# Nanobody design against a Chloroflexota DUF4177 domain-containing protein

Target sequence: MVIKQDYGILTYYPGSETWVITFVSTTKEQNLEHRATASAGGVQEAVLEVLRLLGERGWEVFQVDGYIERDYPVYHLRRAVR

Starting nanobody (VHH), 125 residues: EVQLVESGGGLVQPGGSLRLSCAASGFTDDIVNGAWFRQAPGKEREGVSGINTLLSKTYYADSVKGRFTISSDNAKNTVYLQMNSLRPEDTAVYYCARLNYWREGRLSLDDVDYWGKGTLVTVSS

The site centred on the target's N31–R35 strand, the preceding loop with E29 and Q30, a helix carrying L53, L54 and R57, and nearby R79. The binder's CDR3 paired backbone to backbone with the strand, CDR2 lay against the helix, and CDR1 reached the loop and R79. Numbering is sequential along each chain, not an antibody scheme. All structures and binding outcomes here were computed, not measured.

## Round 1: L55F/W102F

In CDR2, L55 touched target L32 and H34. In CDR3, W102 touched target L32 and paired with the backbone of N31 and E33. The sequence containing L55F/W102F was predicted to bind far more loosely than the start, which remained the working design. No reliable complex emerged. Phenylalanine may have crowded position 55, but the changes were not separated.

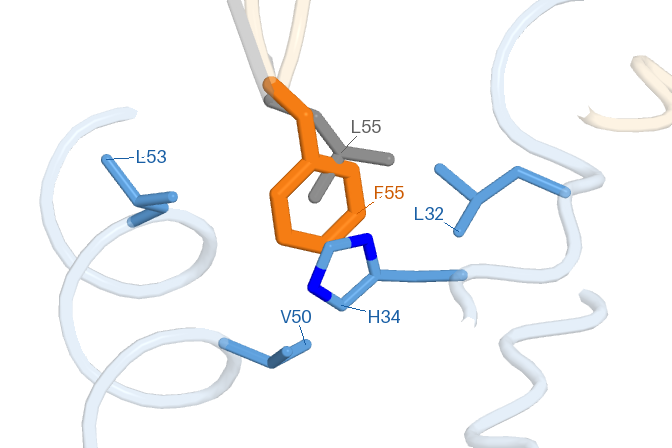
L55F near target L32, H34, V50 and L53, with the old side chain gray, the new one orange and target residues blue. The close-ups each come from a single predicted structure, whose polar contacts are dashed; the text goes by what most predictions agree on, which may be fewer bonds.

## Round 2: D29W

D29 in CDR1 hydrogen-bonded to target Q30 and formed a salt bridge with R79. The change sharply decreased predicted affinity and was dropped. The binder could not be placed with confidence, plausibly because a bulky, uncharged ring suited this polar patch poorly.

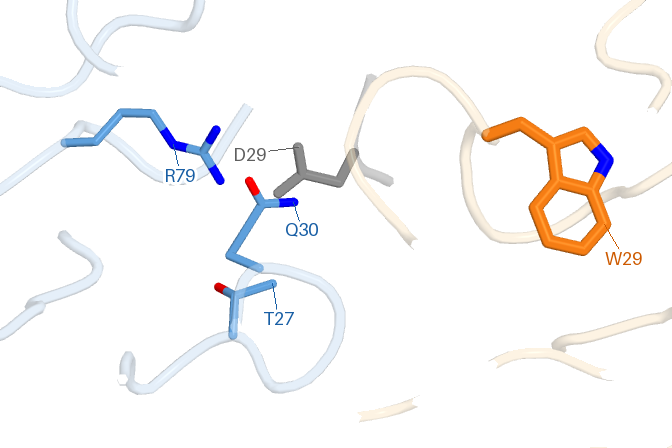
D29W laid onto the earlier design's pose, near target T27, Q30 and R79.

## Round 3: Y101W/W102F

Y101 in CDR3 rested on target N31, L32 and E33, beside the strand-pairing W102. Predicted binding by the variant surpassed that of the working design, which it replaced. W101 kept those contacts and reached target T22 and V24, while F102 retained the backbone pairing. Binder N100 gained backbone pairing with target N31, and binder D30 formed salt bridges with target R79 and R82. The larger indole probably covered more of the sheet, although neither change was tested alone.

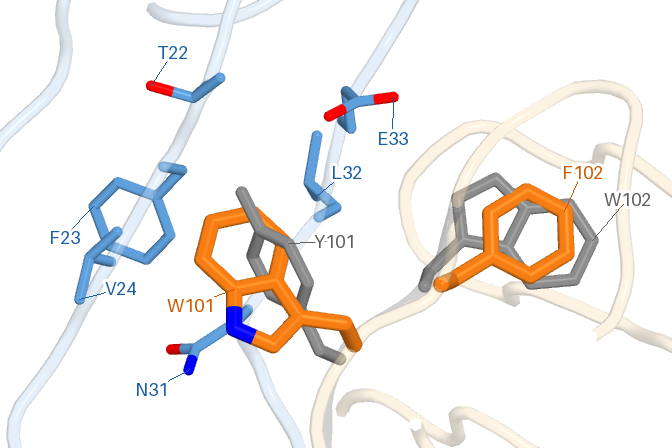
Y101W/W102F with target T22, V24 and N31–E33.

## Round 4: I31P/L99Y

I31 in CDR1 lay against target Q30 and R57, and L99 in CDR3 grazed target E29. The sequence containing I31P/L99Y was predicted to bind much more loosely and was discarded. P31 only brushed target E29 and R57, Y99 found no lasting partner, and binder N33 and N100 lost hydrogen bonds to target N31. Proline may have distorted CDR1, or tyrosine may have shifted CDR3.

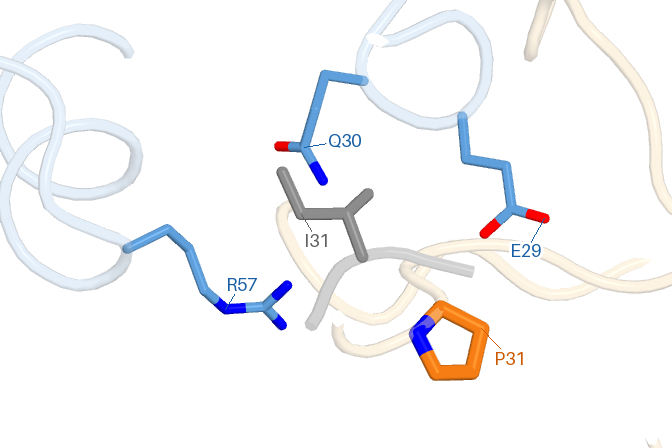
I31P near target E29, Q30 and R57.

## Round 5: D30P/L54I/L55F/E104G

Binder D30 engaged target Q30, R57, R79 and R82. Binder L54 touched target L32 and the helix, L55 touched target H34, and E104 hydrogen-bonded along target E33–R35. Together the changes greatly decreased predicted affinity, and none was kept. There was no dependable structure to inspect. Removing acidic side chains at both ends of the interface could have been costly, as could reshaping CDR2.

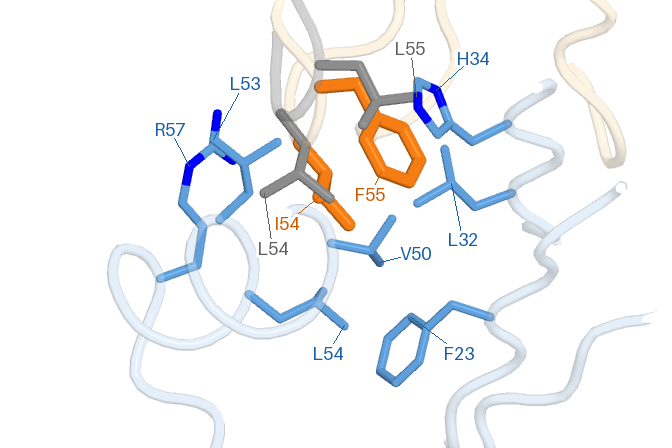
L54I/L55F near target L32, H34, L53, L54 and R57.

## Round 6: L55V

L55 touched only target H34 in the working design. Predicted binding by the L55V variant exceeded that of the working design, and the change was carried forward. V55 contacted both target L32 and H34, while binder K57 settled against target H34 and binder E104 against target R35. The shorter hydrophobic side chain probably let CDR2 sit closer to the strand.

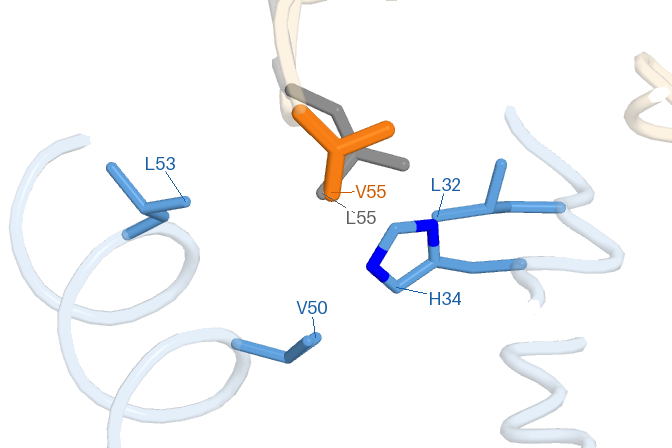
L55V with target L32, H34, V50 and L53.

## Round 7: D110G

D110 in CDR3 had no persistent contact with the target. The sequence containing D110G was predicted to bind about as tightly, so the working design stayed as it was. G110 made no lasting contact either, consistent with a position outside the interface.

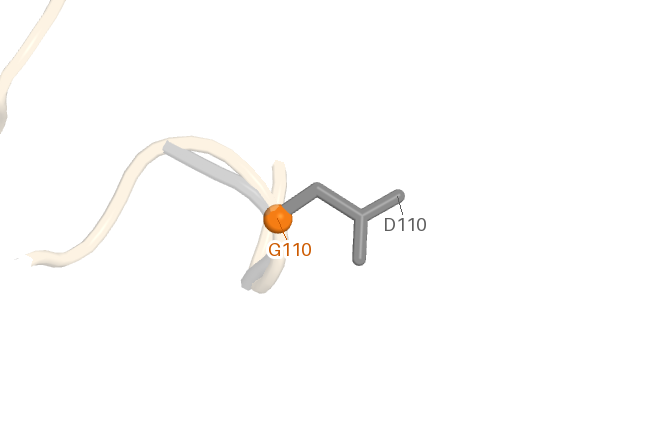
D110G, with no target residue close enough to draw.

## Round 8: I31L/W101Q

Binder I31 touched target Q30 and R57, and W101 covered target V24 and N31–E33. The pair steeply decreased predicted affinity and was not kept. L31 drew away from the target. Q101 hydrogen-bonded to target N31 and the L32 backbone but no longer covered V24 or E33. The new polar bonds apparently did not repay the packing lost at these positions.

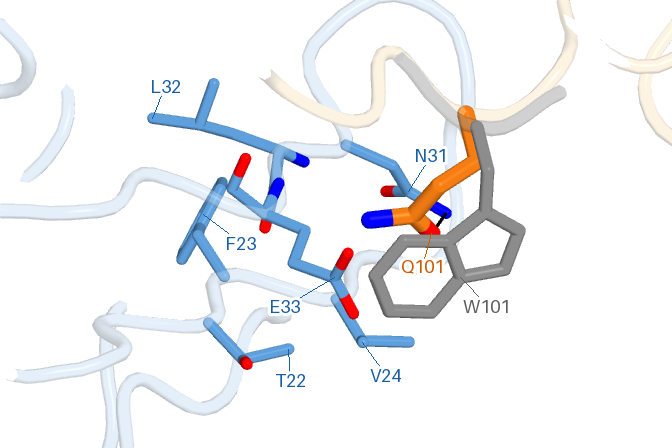
W101Q with target T22, V24 and N31–E33.

## Round 9: N33G/L54M/V55A/D113T

N33 in CDR1 hydrogen-bonded to the backbone of target E29 and N31. Binder L54 lay on the helix, V55 touched target L32 and H34, and D113 in CDR3 sat near the like-charged target E29. Predicted binding by the variant fell far behind that of the working design, which stood. The complex could not be modelled reliably. Losing the N33 amide and altering the CDR2 packing may have outweighed any relief of repulsion.

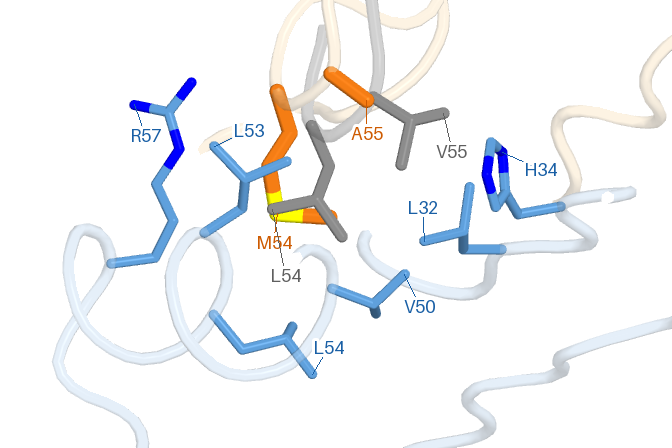
L54M/V55A near target L32, H34, L53, L54 and R57.

## Round 10: T28D/D30S/L109E/D110G

Binder D30 hydrogen-bonded to target Q30, leaned on R57 and formed a salt bridge with R79. T28 in CDR1 and L109 and D110 in CDR3 had no stable target contacts. The sequence containing these changes was predicted to bind more tightly and became the working design.

D28 took up a salt bridge with target R79, hydrogen-bonded to Q30 and touched T27, despite lying near the like-charged D6. S30 hydrogen-bonded to target Q30, R57 and R79. E109 and G110 stayed off the target, so the richer polar network in CDR1 was the likeliest source of the gain, though it was not isolated.

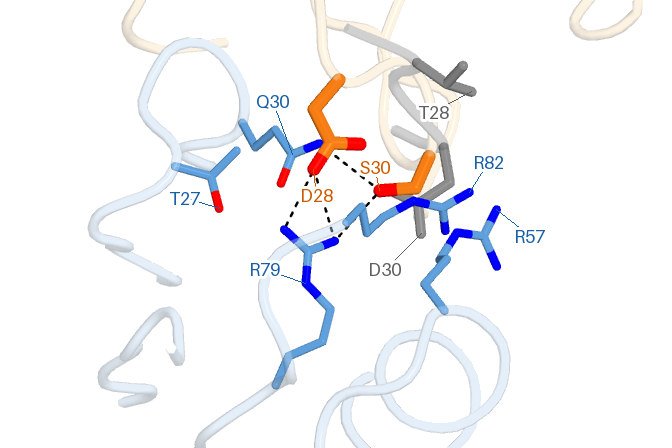
T28D/D30S with target T27, Q30, R57, R79 and R82.

## Round 11: L54T

Binder L54 nestled against target L53, L54 and R57. The change decreased predicted affinity and was dropped. T54 kept those neighbours and hydrogen-bonded to target R57, but binder D28 lost its hold on target T27 and Q30. A smaller, more polar side chain probably fitted the helix's greasy surface less well.

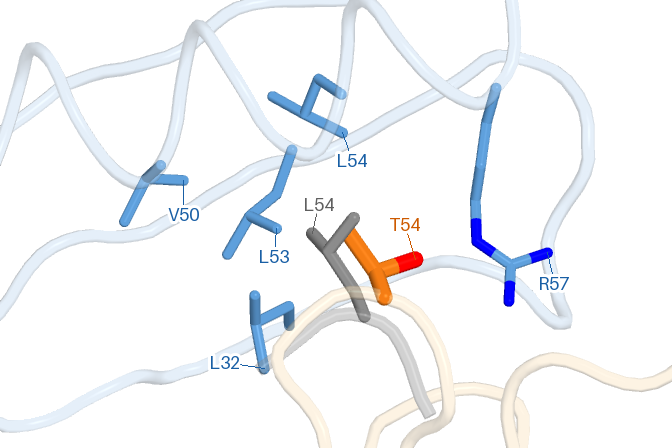
L54T with target L32, L53, L54 and R57.

## Round 12: D28L/E104R

Binder D28 engaged target T27, Q30 and R79, while E104 hydrogen-bonded along target E33–R35. Predicted binding by the variant trailed far behind the working design, which was retained. No trustworthy placement was found. Leucine could not form the salt bridge, and arginine would put positive charge beside target R35, so either might have been responsible.

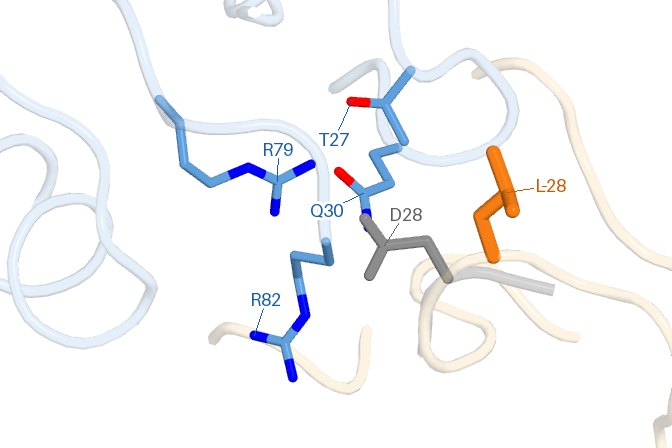
D28L laid onto the earlier design's pose, near target T27, Q30, R79 and R82.

## Round 13: N100S/Y114R

In CDR3, N100 bonded to target N31 through both backbone and side chain, and Y114 rested on target E29. The sequence containing N100S/Y114R was predicted to bind far more loosely and was set aside. S100 kept only its backbone bonds, and R114 formed no lasting contact with target E29 despite the opposite charge. Binder D28 also slipped from target T27 and Q30. Losing the amide bond or the ring contact may have loosened the fit.

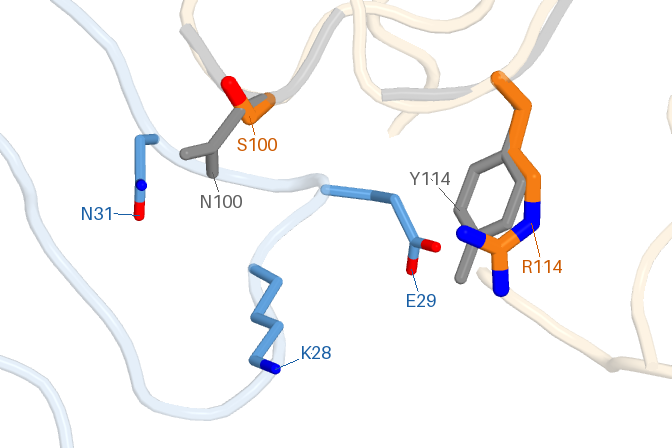
N100S/Y114R near target K28, E29 and N31.

## Round 14: F102L

Binder F102 paired with the backbone of target N31 and E33 and touched L32. The change greatly decreased predicted affinity and was not kept. The binder's position became uncertain. Since leucine offers the same backbone groups, an aromatic ring was probably needed to cover target L32 or brace CDR3.

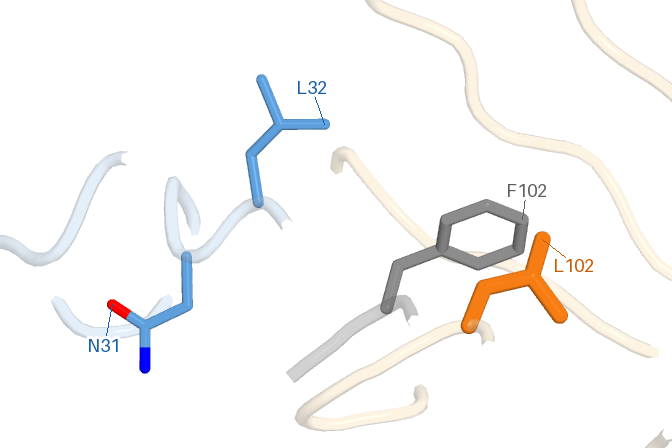
F102L near target N31 and L32.

## Round 15: L54D

Binder L54 sat against target L53, L54 and R57. Predicted binding by the L54D variant lagged far behind the working design, and leucine stayed. D54 formed a salt bridge with target R79 but, of its helix contacts, kept only target L54. Binder D28 let go of target T27 and Q30. As with threonine, polarity seemed to suit this hydrophobic patch poorly, and a full charge more so.

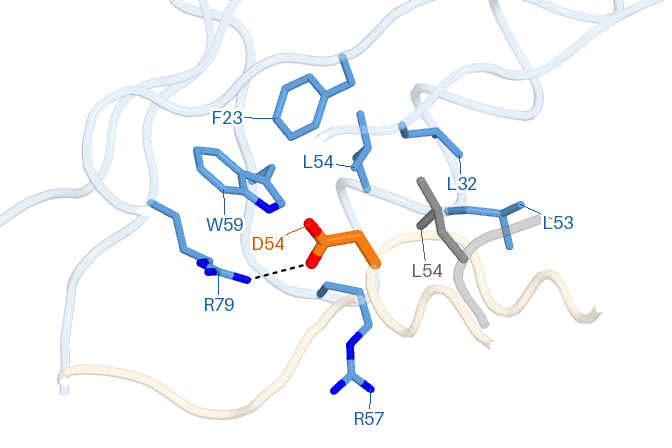
L54D with target L32, L53, L54, R57 and R79.

## Round 16: N100I

Binder N100 held target N31 by backbone and side-chain hydrogen bonds. The sequence containing N100I was predicted to bind much more loosely and was discarded. I100 only skimmed target K28 and N31, and binder D28 lost its contacts with target T27 and Q30. Isoleucine cannot replace the amide's hydrogen bond, and its branching may have disturbed the strand pairing.

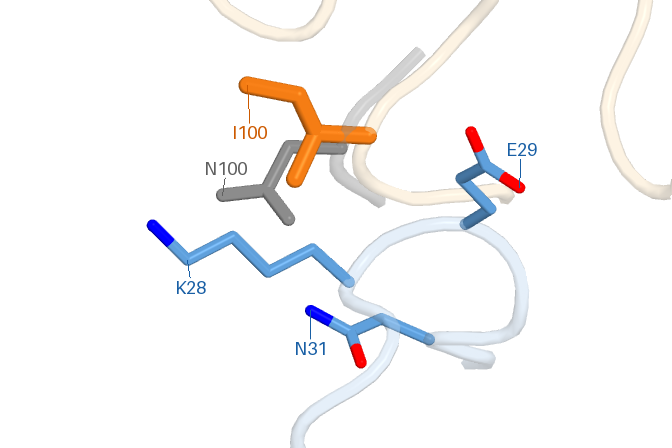
N100I near target K28, E29 and N31.

## Round 17: N100E/W101F

Binder N100 bonded to target N31, and W101 covered target V24 and N31–E33. The pair sharply decreased predicted affinity and was dropped. E100 gained a salt bridge with target K28 but lost the backbone pairing and side-chain bond to N31. F101 kept tryptophan's partners, while binder D28 slipped from target T27 and Q30. This pointed to position 100, without excluding a cost from the smaller ring.

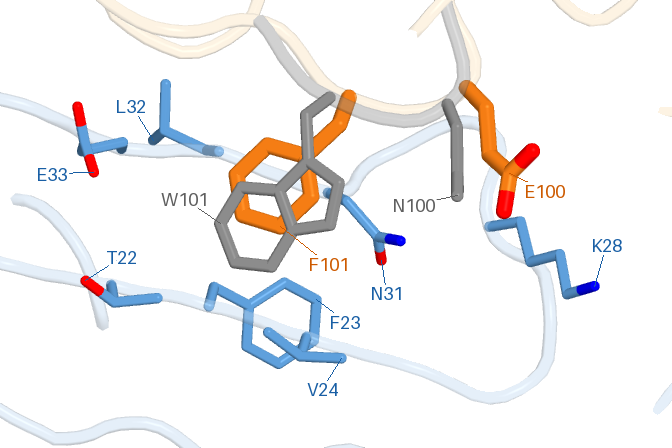
N100E/W101F with target V24, K28 and N31–E33.

## Round 18: S30P/F102W

Binder S30 hydrogen-bonded to target Q30, R57 and R79, and F102 lay along target N31–E33. Predicted binding by the variant fell well short of the working design's, by a large margin, and neither change was kept. W102 reproduced phenylalanine's contacts, but P30 disengaged and binder D28 lost target T27 and Q30. Proline, lacking both a hydroxyl and a backbone NH, was the likelier cause.

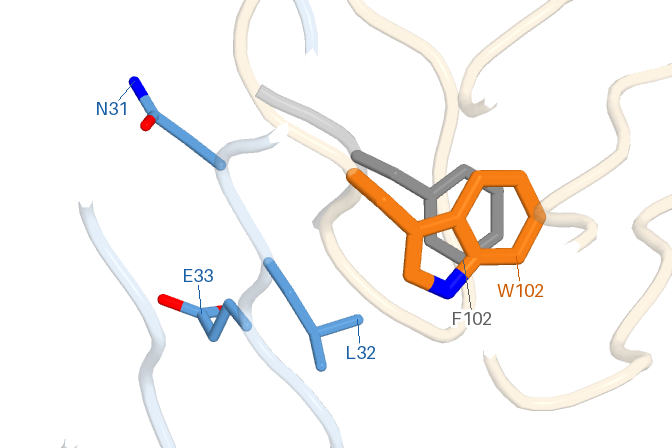
F102W with target N31, L32 and E33.

## Final design

The best design came from round 10 and carried T28D/D30S/L55V/Y101W/W102F/L109E/D110G. It was predicted to bind far more tightly than the start, with a confidently modelled interface.

Final sequence: EVQLVESGGGLVQPGGSLRLSCAASGFDDSIVNGAWFRQAPGKEREGVSGINTLVSKTYYADSVKGRFTISSDNAKNTVYLQMNSLRPEDTAVYYCARLNWFREGRLSEGDVDYWGKGTLVTVSS

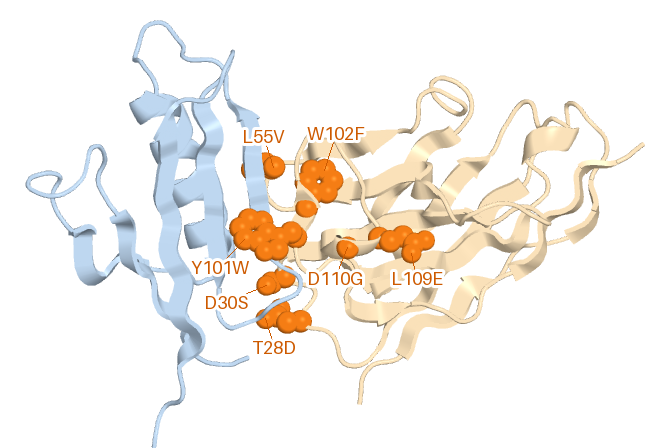
The final complex, with the target pale blue, the binder pale orange and side chains that differ from the start as orange spheres.

## What the target wants

The predictions favored a CDR3 paired along target N31–R35. On the binder, this meant asparagine at 100 to bond with target N31, tryptophan at 101 to reach target V24, and an aromatic ring at 102 over target L32. Binder E104 continued the pairing, though it was never changed alone.

In CDR2, they favored leucine at 54 against the target helix and a compact valine at 55 against target L32 and H34. In CDR1, they favored small polar or acidic side chains facing target Q30 and R79, as with D28 and S30, with I31 and N33 retained alongside. Binder positions 109 and 110 stayed outside the interface.

The predictions argued against polar residues at binder position 54, isoleucine at 100, leucine at 102 and tryptophan at 29. Proline at 30 or 31 and phenylalanine at 55 appeared only in poorly performing combinations. A new salt bridge or hydrogen bond did not rescue variants that gave up hydrophobic packing or strand pairing.